A proline in one of the target's helices lay at the centre of the binding site, flanked by a largely nonpolar loop and close to a strand bearing two aspartates. The target was a DUF4166 domain-containing protein from Streptomycetaceae, or possibly one domain of it, and the binder was a 66-residue minibinder.

Target sequence: MARKPQQPDPAAAWLPIDDYLWHTCDIVADIVEGRVDRRPRMASMARLQPGERVLACGPAQRFTLRQAGDGSYRHQGGFAFGSPAFVAGAVAVNAMGNAARRRQAAQDMVPRWMPDGGGEATITEQGVYLAHPISPLTLGFTGLDAIDLPTLDAFEGRFRDVHSGHYISIRLHSPWAPLMFVLGALAAFPAHPRLLGGAWLPPGFLYKCAVYGRPVRPVPDVVPGMAAAPAPPPPPSMPPSVPPPPHNPYG

Starting binder: MTFHFSRRTGEFSGTAPAKNAPIFEKLKKLYKKNFRVEKRGKSRKNRRKARRIIRKIRKLLLRRRQ

Nothing was measured: the complexes were predicted, and each effect on binding was estimated from the modelled interface.

That proline was P193, and in the starting model the binder's F3, F5, F12, Y31 and L61 gathered around it. Below, positions up to 66 belong to the binder and higher numbers to the target.

## Candidate 1: R7F/L62K

R7F/L62K ranked far lower than the start, which remained the current lead. In a binder loop, R7 had hydrogen-bonded to the backbone of target T142 and L144 and rested against A188 and F189, while L62 in the second helix had touched G197. The variant could not be placed reliably on the target. Phenylalanine cannot supply arginine's side-chain hydrogen bonds, a plausible cost, but this pair did not separate the two replacements.

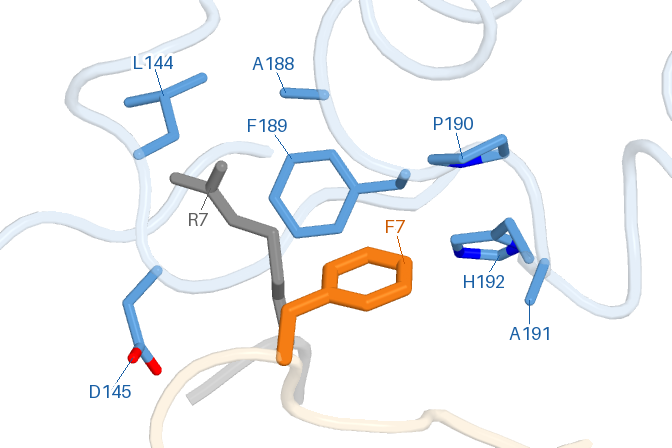
R7F laid onto the earlier pose near target L144, A188 and F189, with the old side chain gray, the new one orange and target residues blue. Each close-up shows one of several predicted models, with close polar atoms joined by dashes; the text counts only contacts that most of the models share.

## Candidate 2: R7A/F12L

With R7A/F12L, predicted affinity was essentially unchanged, and the pair was not kept. A7 retained contact with target F189 but lacked the arginine's hydrogen bonds. L12, in the second strand, met P193 as the phenylalanine had, and binder R65 gained a hydrogen bond to the backbone of target L201. Gains and losses may have offset each other.

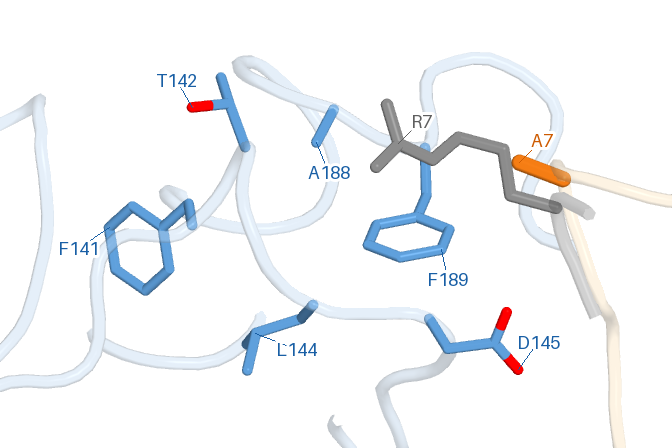
R7A beside target T142, L144, A188 and F189.

## Candidate 3: R8I/L62A

R8I/L62A ranked level with the start and was set aside. Loop residue R8 had sat near the like charge of target R160, whereas I8 lay against D145. A62 lost the contact with G197, and the binder shifted. Removing a possible repulsion brought no net benefit in this combination.

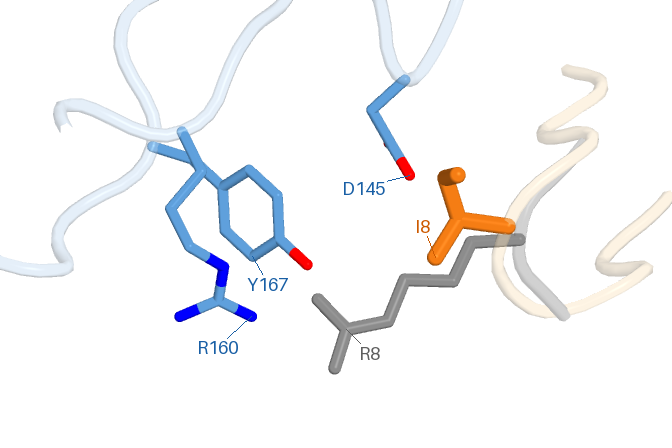
R8I with target D145, R160 and Y167.

## Candidate 4: Y31K

Y31K was a far poorer predicted binder than the start. From the first helix, Y31 had hydrogen-bonded to the backbone of target A191 and laid its ring against A191 and P193. With lysine, no dependable binding geometry emerged. A flexible, charged chain was probably a poor substitute for a ring that both covered nonpolar surface and positioned a hydroxyl.

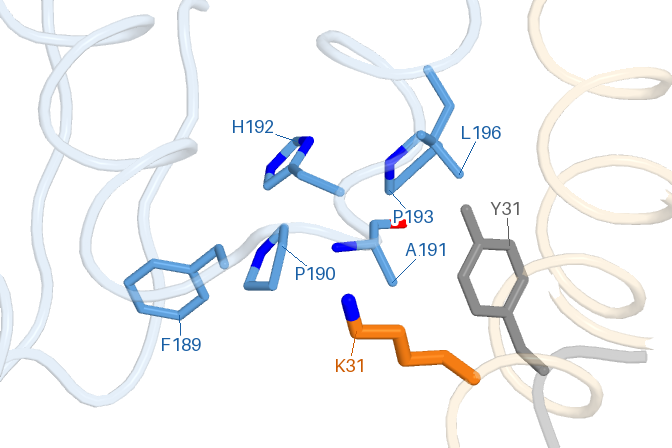
Y31K laid onto the earlier pose, near target A191, H192 and P193.

## Candidate 5: Y31T

Y31T also ranked lower, so the start stayed in place. The binder's placement was again uncertain. Threonine has a hydroxyl, but its short, branched side chain presumably could neither reach the backbone of target A191 nor cover P193 as tyrosine had.

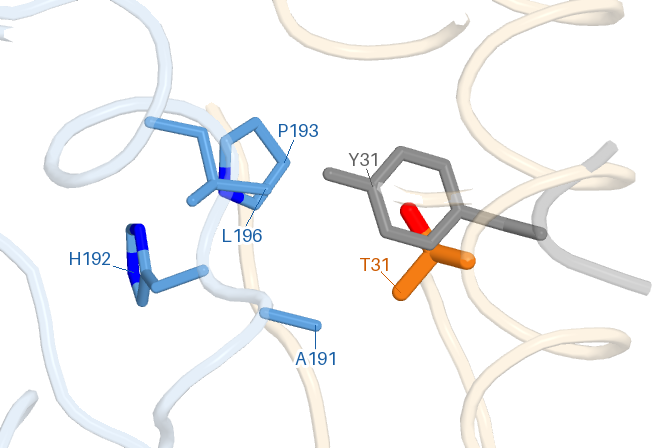
Y31T with target A191, H192, P193 and L196.

## Candidate 6: F5L

F5L was predicted to boost binding and became the current lead. In the first strand, F5 had contacted target F189, A191, H192 and P193, while the smaller L5 touched only A191. Elsewhere, the backbones of binder M1 and F3 gained hydrogen bonds to target R194 and D148, respectively, and R7 settled against T142 while losing its bond to L144. Less bulk at position 5 may have let the whole strand seat better.

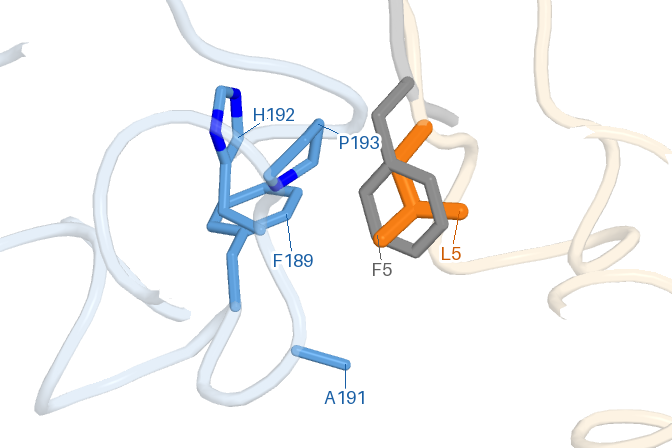
F5L facing target F189, A191, H192 and P193.

## Candidate 7: F3N

Predicted affinity was far lower when F3N was added to the current lead. F3, in the first strand, had leaned on target P193 and R194 while its backbone bonded to D148. The asparagine variant had no trustworthy pose. Asparagine offers the same backbone groups, so the missing nonpolar ring was the likelier cause.

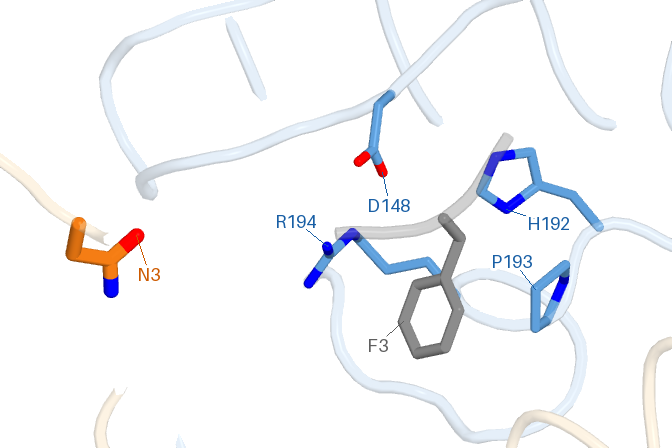
F3N laid onto the earlier pose, near target D148, P193 and R194.

## Candidate 8: L62R

L62R made little difference to the ranking and was not retained. The arginine found no lasting partner in place of leucine's contact with target G197, and the binder moved. That contact appeared dispensable, and a positive charge here was tolerated.

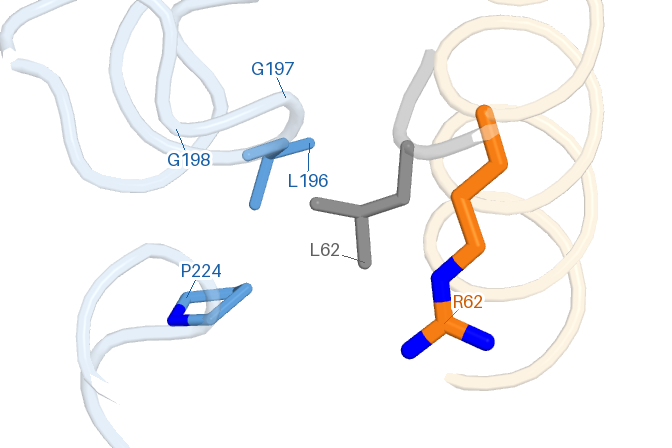
L62R near target L196, G197, G198 and P224.

## Candidate 9: F3E

F3E was predicted to diminish binding sharply, and F3 stayed. The model could not settle the variant on the target. Glutamate might have been expected to pair with target R194, but it would also bring negative charge near D148. Together with F3N, this suggested that position 3 needed a nonpolar surface against P193.

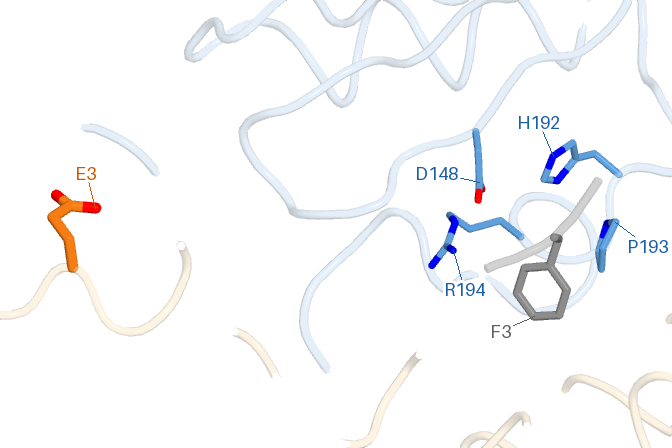
F3E laid onto the earlier pose, beside target D148, P193 and R194.

## Candidate 10: R64M

R64M ranked higher, making F5L/R64M the current lead. Neither arginine nor methionine at this second-helix position touched the target consistently, so the contacts did not explain the gain.

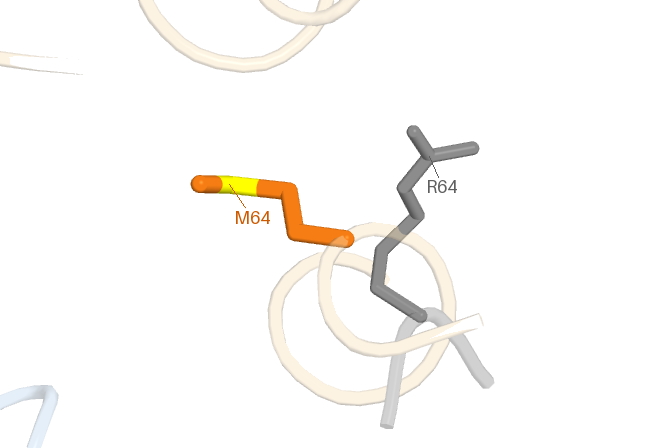
R64M with the old binder laid onto the new pose and no target residue close enough to draw.

## Candidate 11: R7A/A18P

R7A/A18P gave a poorer predicted binder and was dropped. A7 kept the main-chain hydrogen bond with target D145 and the contact with F189, but lost the bond to T142 and the packing against T142 and A188. Position 18 had no regular target contact before or after, although proline could have disturbed the first helix. Either replacement, or both, might have been responsible.

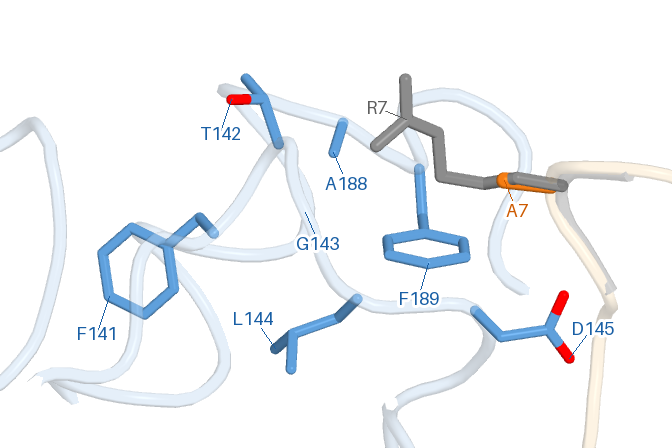
R7A with target T142, D145, A188 and F189.

## Candidate 12: L62A

On its own, L62A left predicted affinity about the same, and the current lead stood. L62 had only grazed target G197. Alanine gave up that contact, while binder R58 came to rest on target L196. As with L62R, the leucine seemed to contribute little.

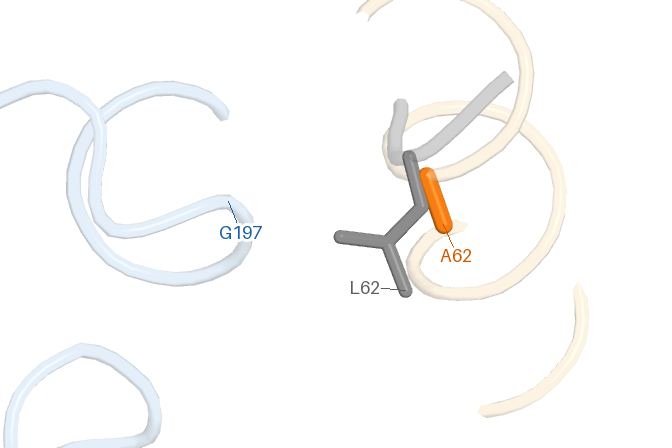
L62A beside target G197.

## Candidate 13: M1Y/Y31T

M1Y/Y31T ranked far below the current lead. The backbone of the N-terminal M1 had bonded to target R194, and Y31 had engaged A191 and P193, but the variant's position could not be established. Y31T had already been unfavorable alone, making it a likely contributor. The effect of M1Y was not isolated.

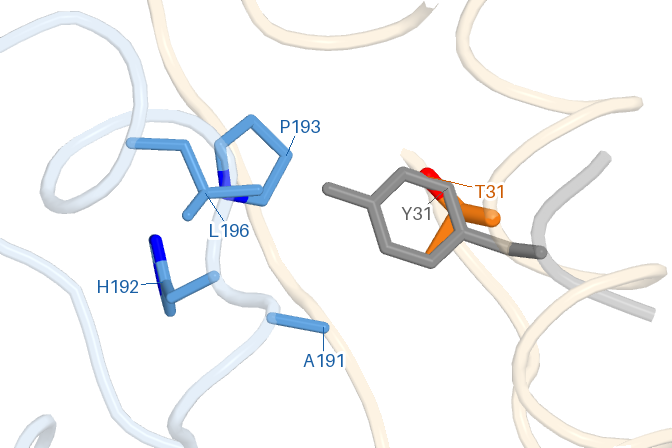
Y31T near target A191, H192, P193 and L196.

## Candidate 14: P22K

P22K neither boosted nor diminished predicted binding appreciably, and it was not carried forward. Neither side chain at this first-helix position held a contact with the target. A hydrogen bond from binder H4 to target E156 disappeared, which suggested that this bond was not essential.

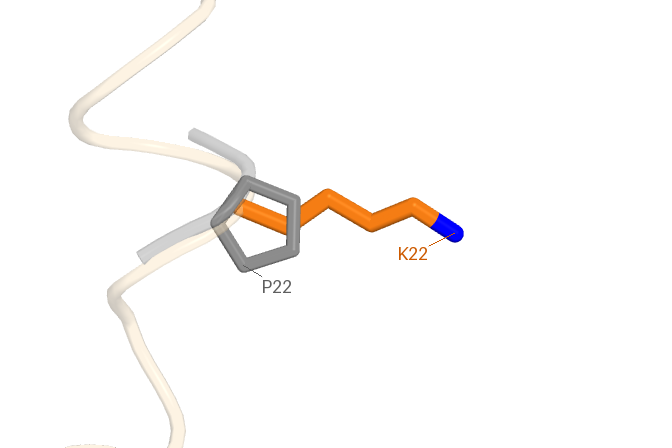
P22K, with no target residue close enough to draw.

## Candidate 15: R7F

R7F alone was a far poorer predicted binder than the current lead. F7 found contacts with target A146, F189 and H192, but the hydrogen bonds to T142 and D145 were gone. The binder shifted, and M1, F3 and H4 lost their bonds to target R194, D148 and E156. Since both alanine-containing variants had fared less badly, the rigid ring probably did harm beyond removing arginine, by displacing the neighboring strand.

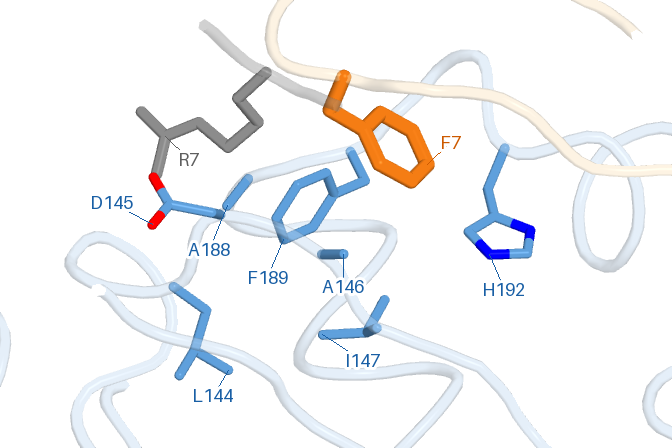
R7F among target D145, A146, F189 and H192.

## Candidate 16: F12L/N34L

Predicted affinity was far higher with F12L/N34L, and both replacements joined the current lead. L12 only brushed target P193, where F12 had packed, and position 34 in the first helix made just a glancing contact with A191 before and after. These contacts did not account for so large a gain. Leucine favors helices more than asparagine does, and the pair may have improved the binder's internal packing, but neither replacement was tested alone.

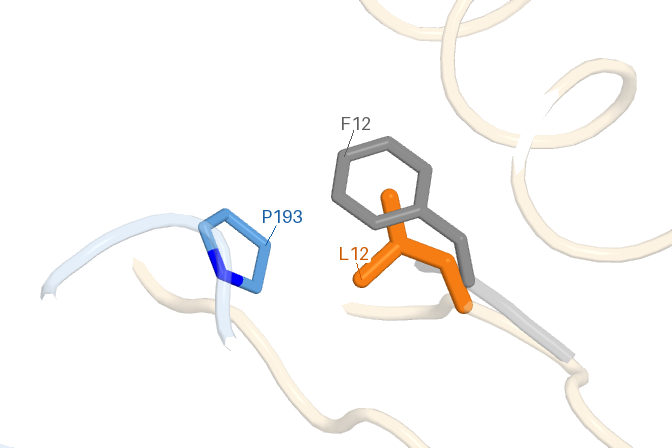
F12L beside target P193.

## Candidate 17: L61F

L61F ranked far lower than the new lead. From the second helix, L61 had fitted against target P193, L196 and G197. Phenylalanine kept P193 and G197 but exchanged L196 for R194 and A199. Although binder I57 picked up L196, L5 lost the contact it by then had with P193, and R7 lost its main-chain bond with D145. The larger ring seemed to fit poorly enough to loosen other parts of the interface.

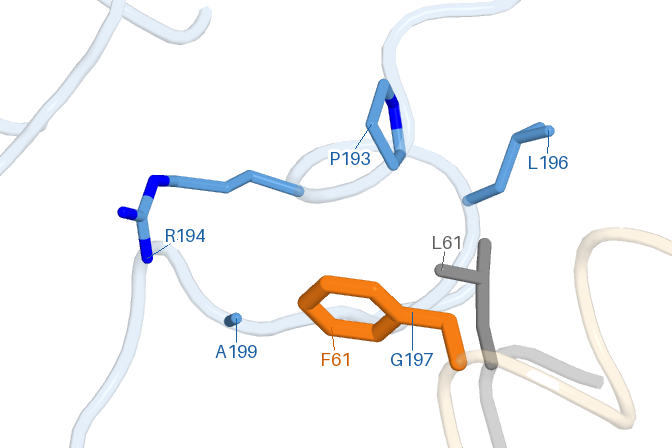
L61F with target P193, R194, L196, G197 and A199.

## Candidate 18: L61Q

L61Q was predicted to diminish binding greatly, so leucine was kept. Glutamine hydrogen-bonded to the backbone of target P193 and still touched P193 and G197, but not L196. Again binder I57 gained L196 and L5 lost P193. The added bond evidently did not compensate, and both replacements pointed to a need for leucine's branched, nonpolar shape.

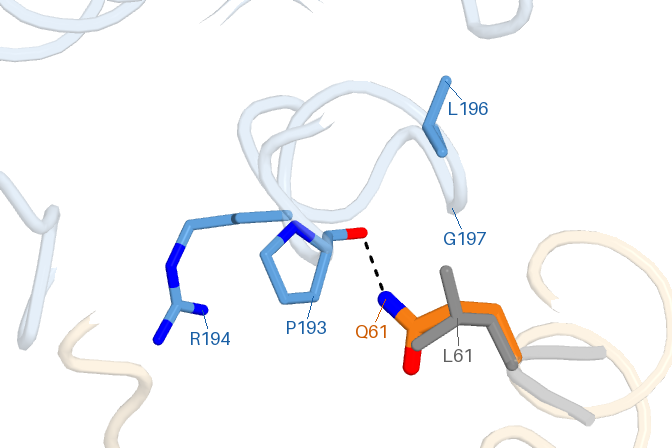
L61Q with target P193, R194, L196 and G197.

## The resulting design and the target's preferences

The best design was candidate 16, carrying F5L/F12L/N34L/R64M. It ranked far higher than the start, and its interface was predicted with confidence.

Final binder: MTFHLSRRTGELSGTAPAKNAPIFEKLKKLYKKLFRVEKRGKSRKNRRKARRIIRKIRKLLLRMRQ

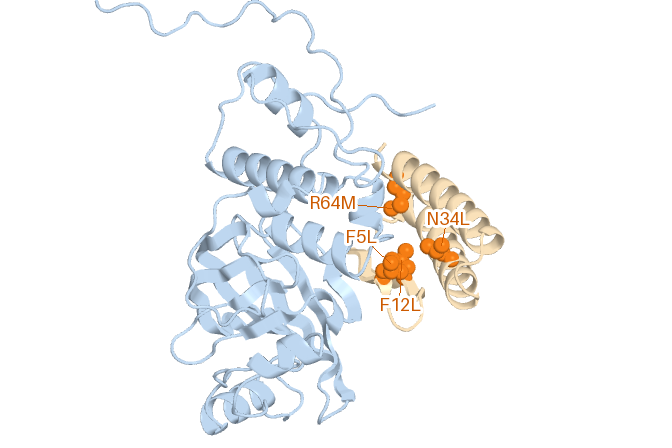
The whole final complex, with the target pale blue, the binder pale orange and side chains that differ from the start as orange spheres.

The predictions favored a closely fitted nonpolar collar around target P193: phenylalanine at binder position 3, leucine rather than phenylalanine at 5, leucine at 61, and tyrosine at 31, which also bonded to the backbone of A191. Beside this collar, the backbones of binder M1, F3 and R7 bonded to target R194, D148 and D145. Arginine suited position 7, where it reached the backbone of T142 and A188. Leucines at 12 and 34 were favored as a pair, as was methionine at 64, for reasons the contacts left open.

Positions 22 and 62 tolerated the single replacements tried, and removing the like charge at 8 showed no advantage in its one pairing. The predictions argued against polar or charged replacements for F3, Y31 and L61, and against phenylalanine at 7 or 61, where new local contacts came with losses elsewhere in the interface.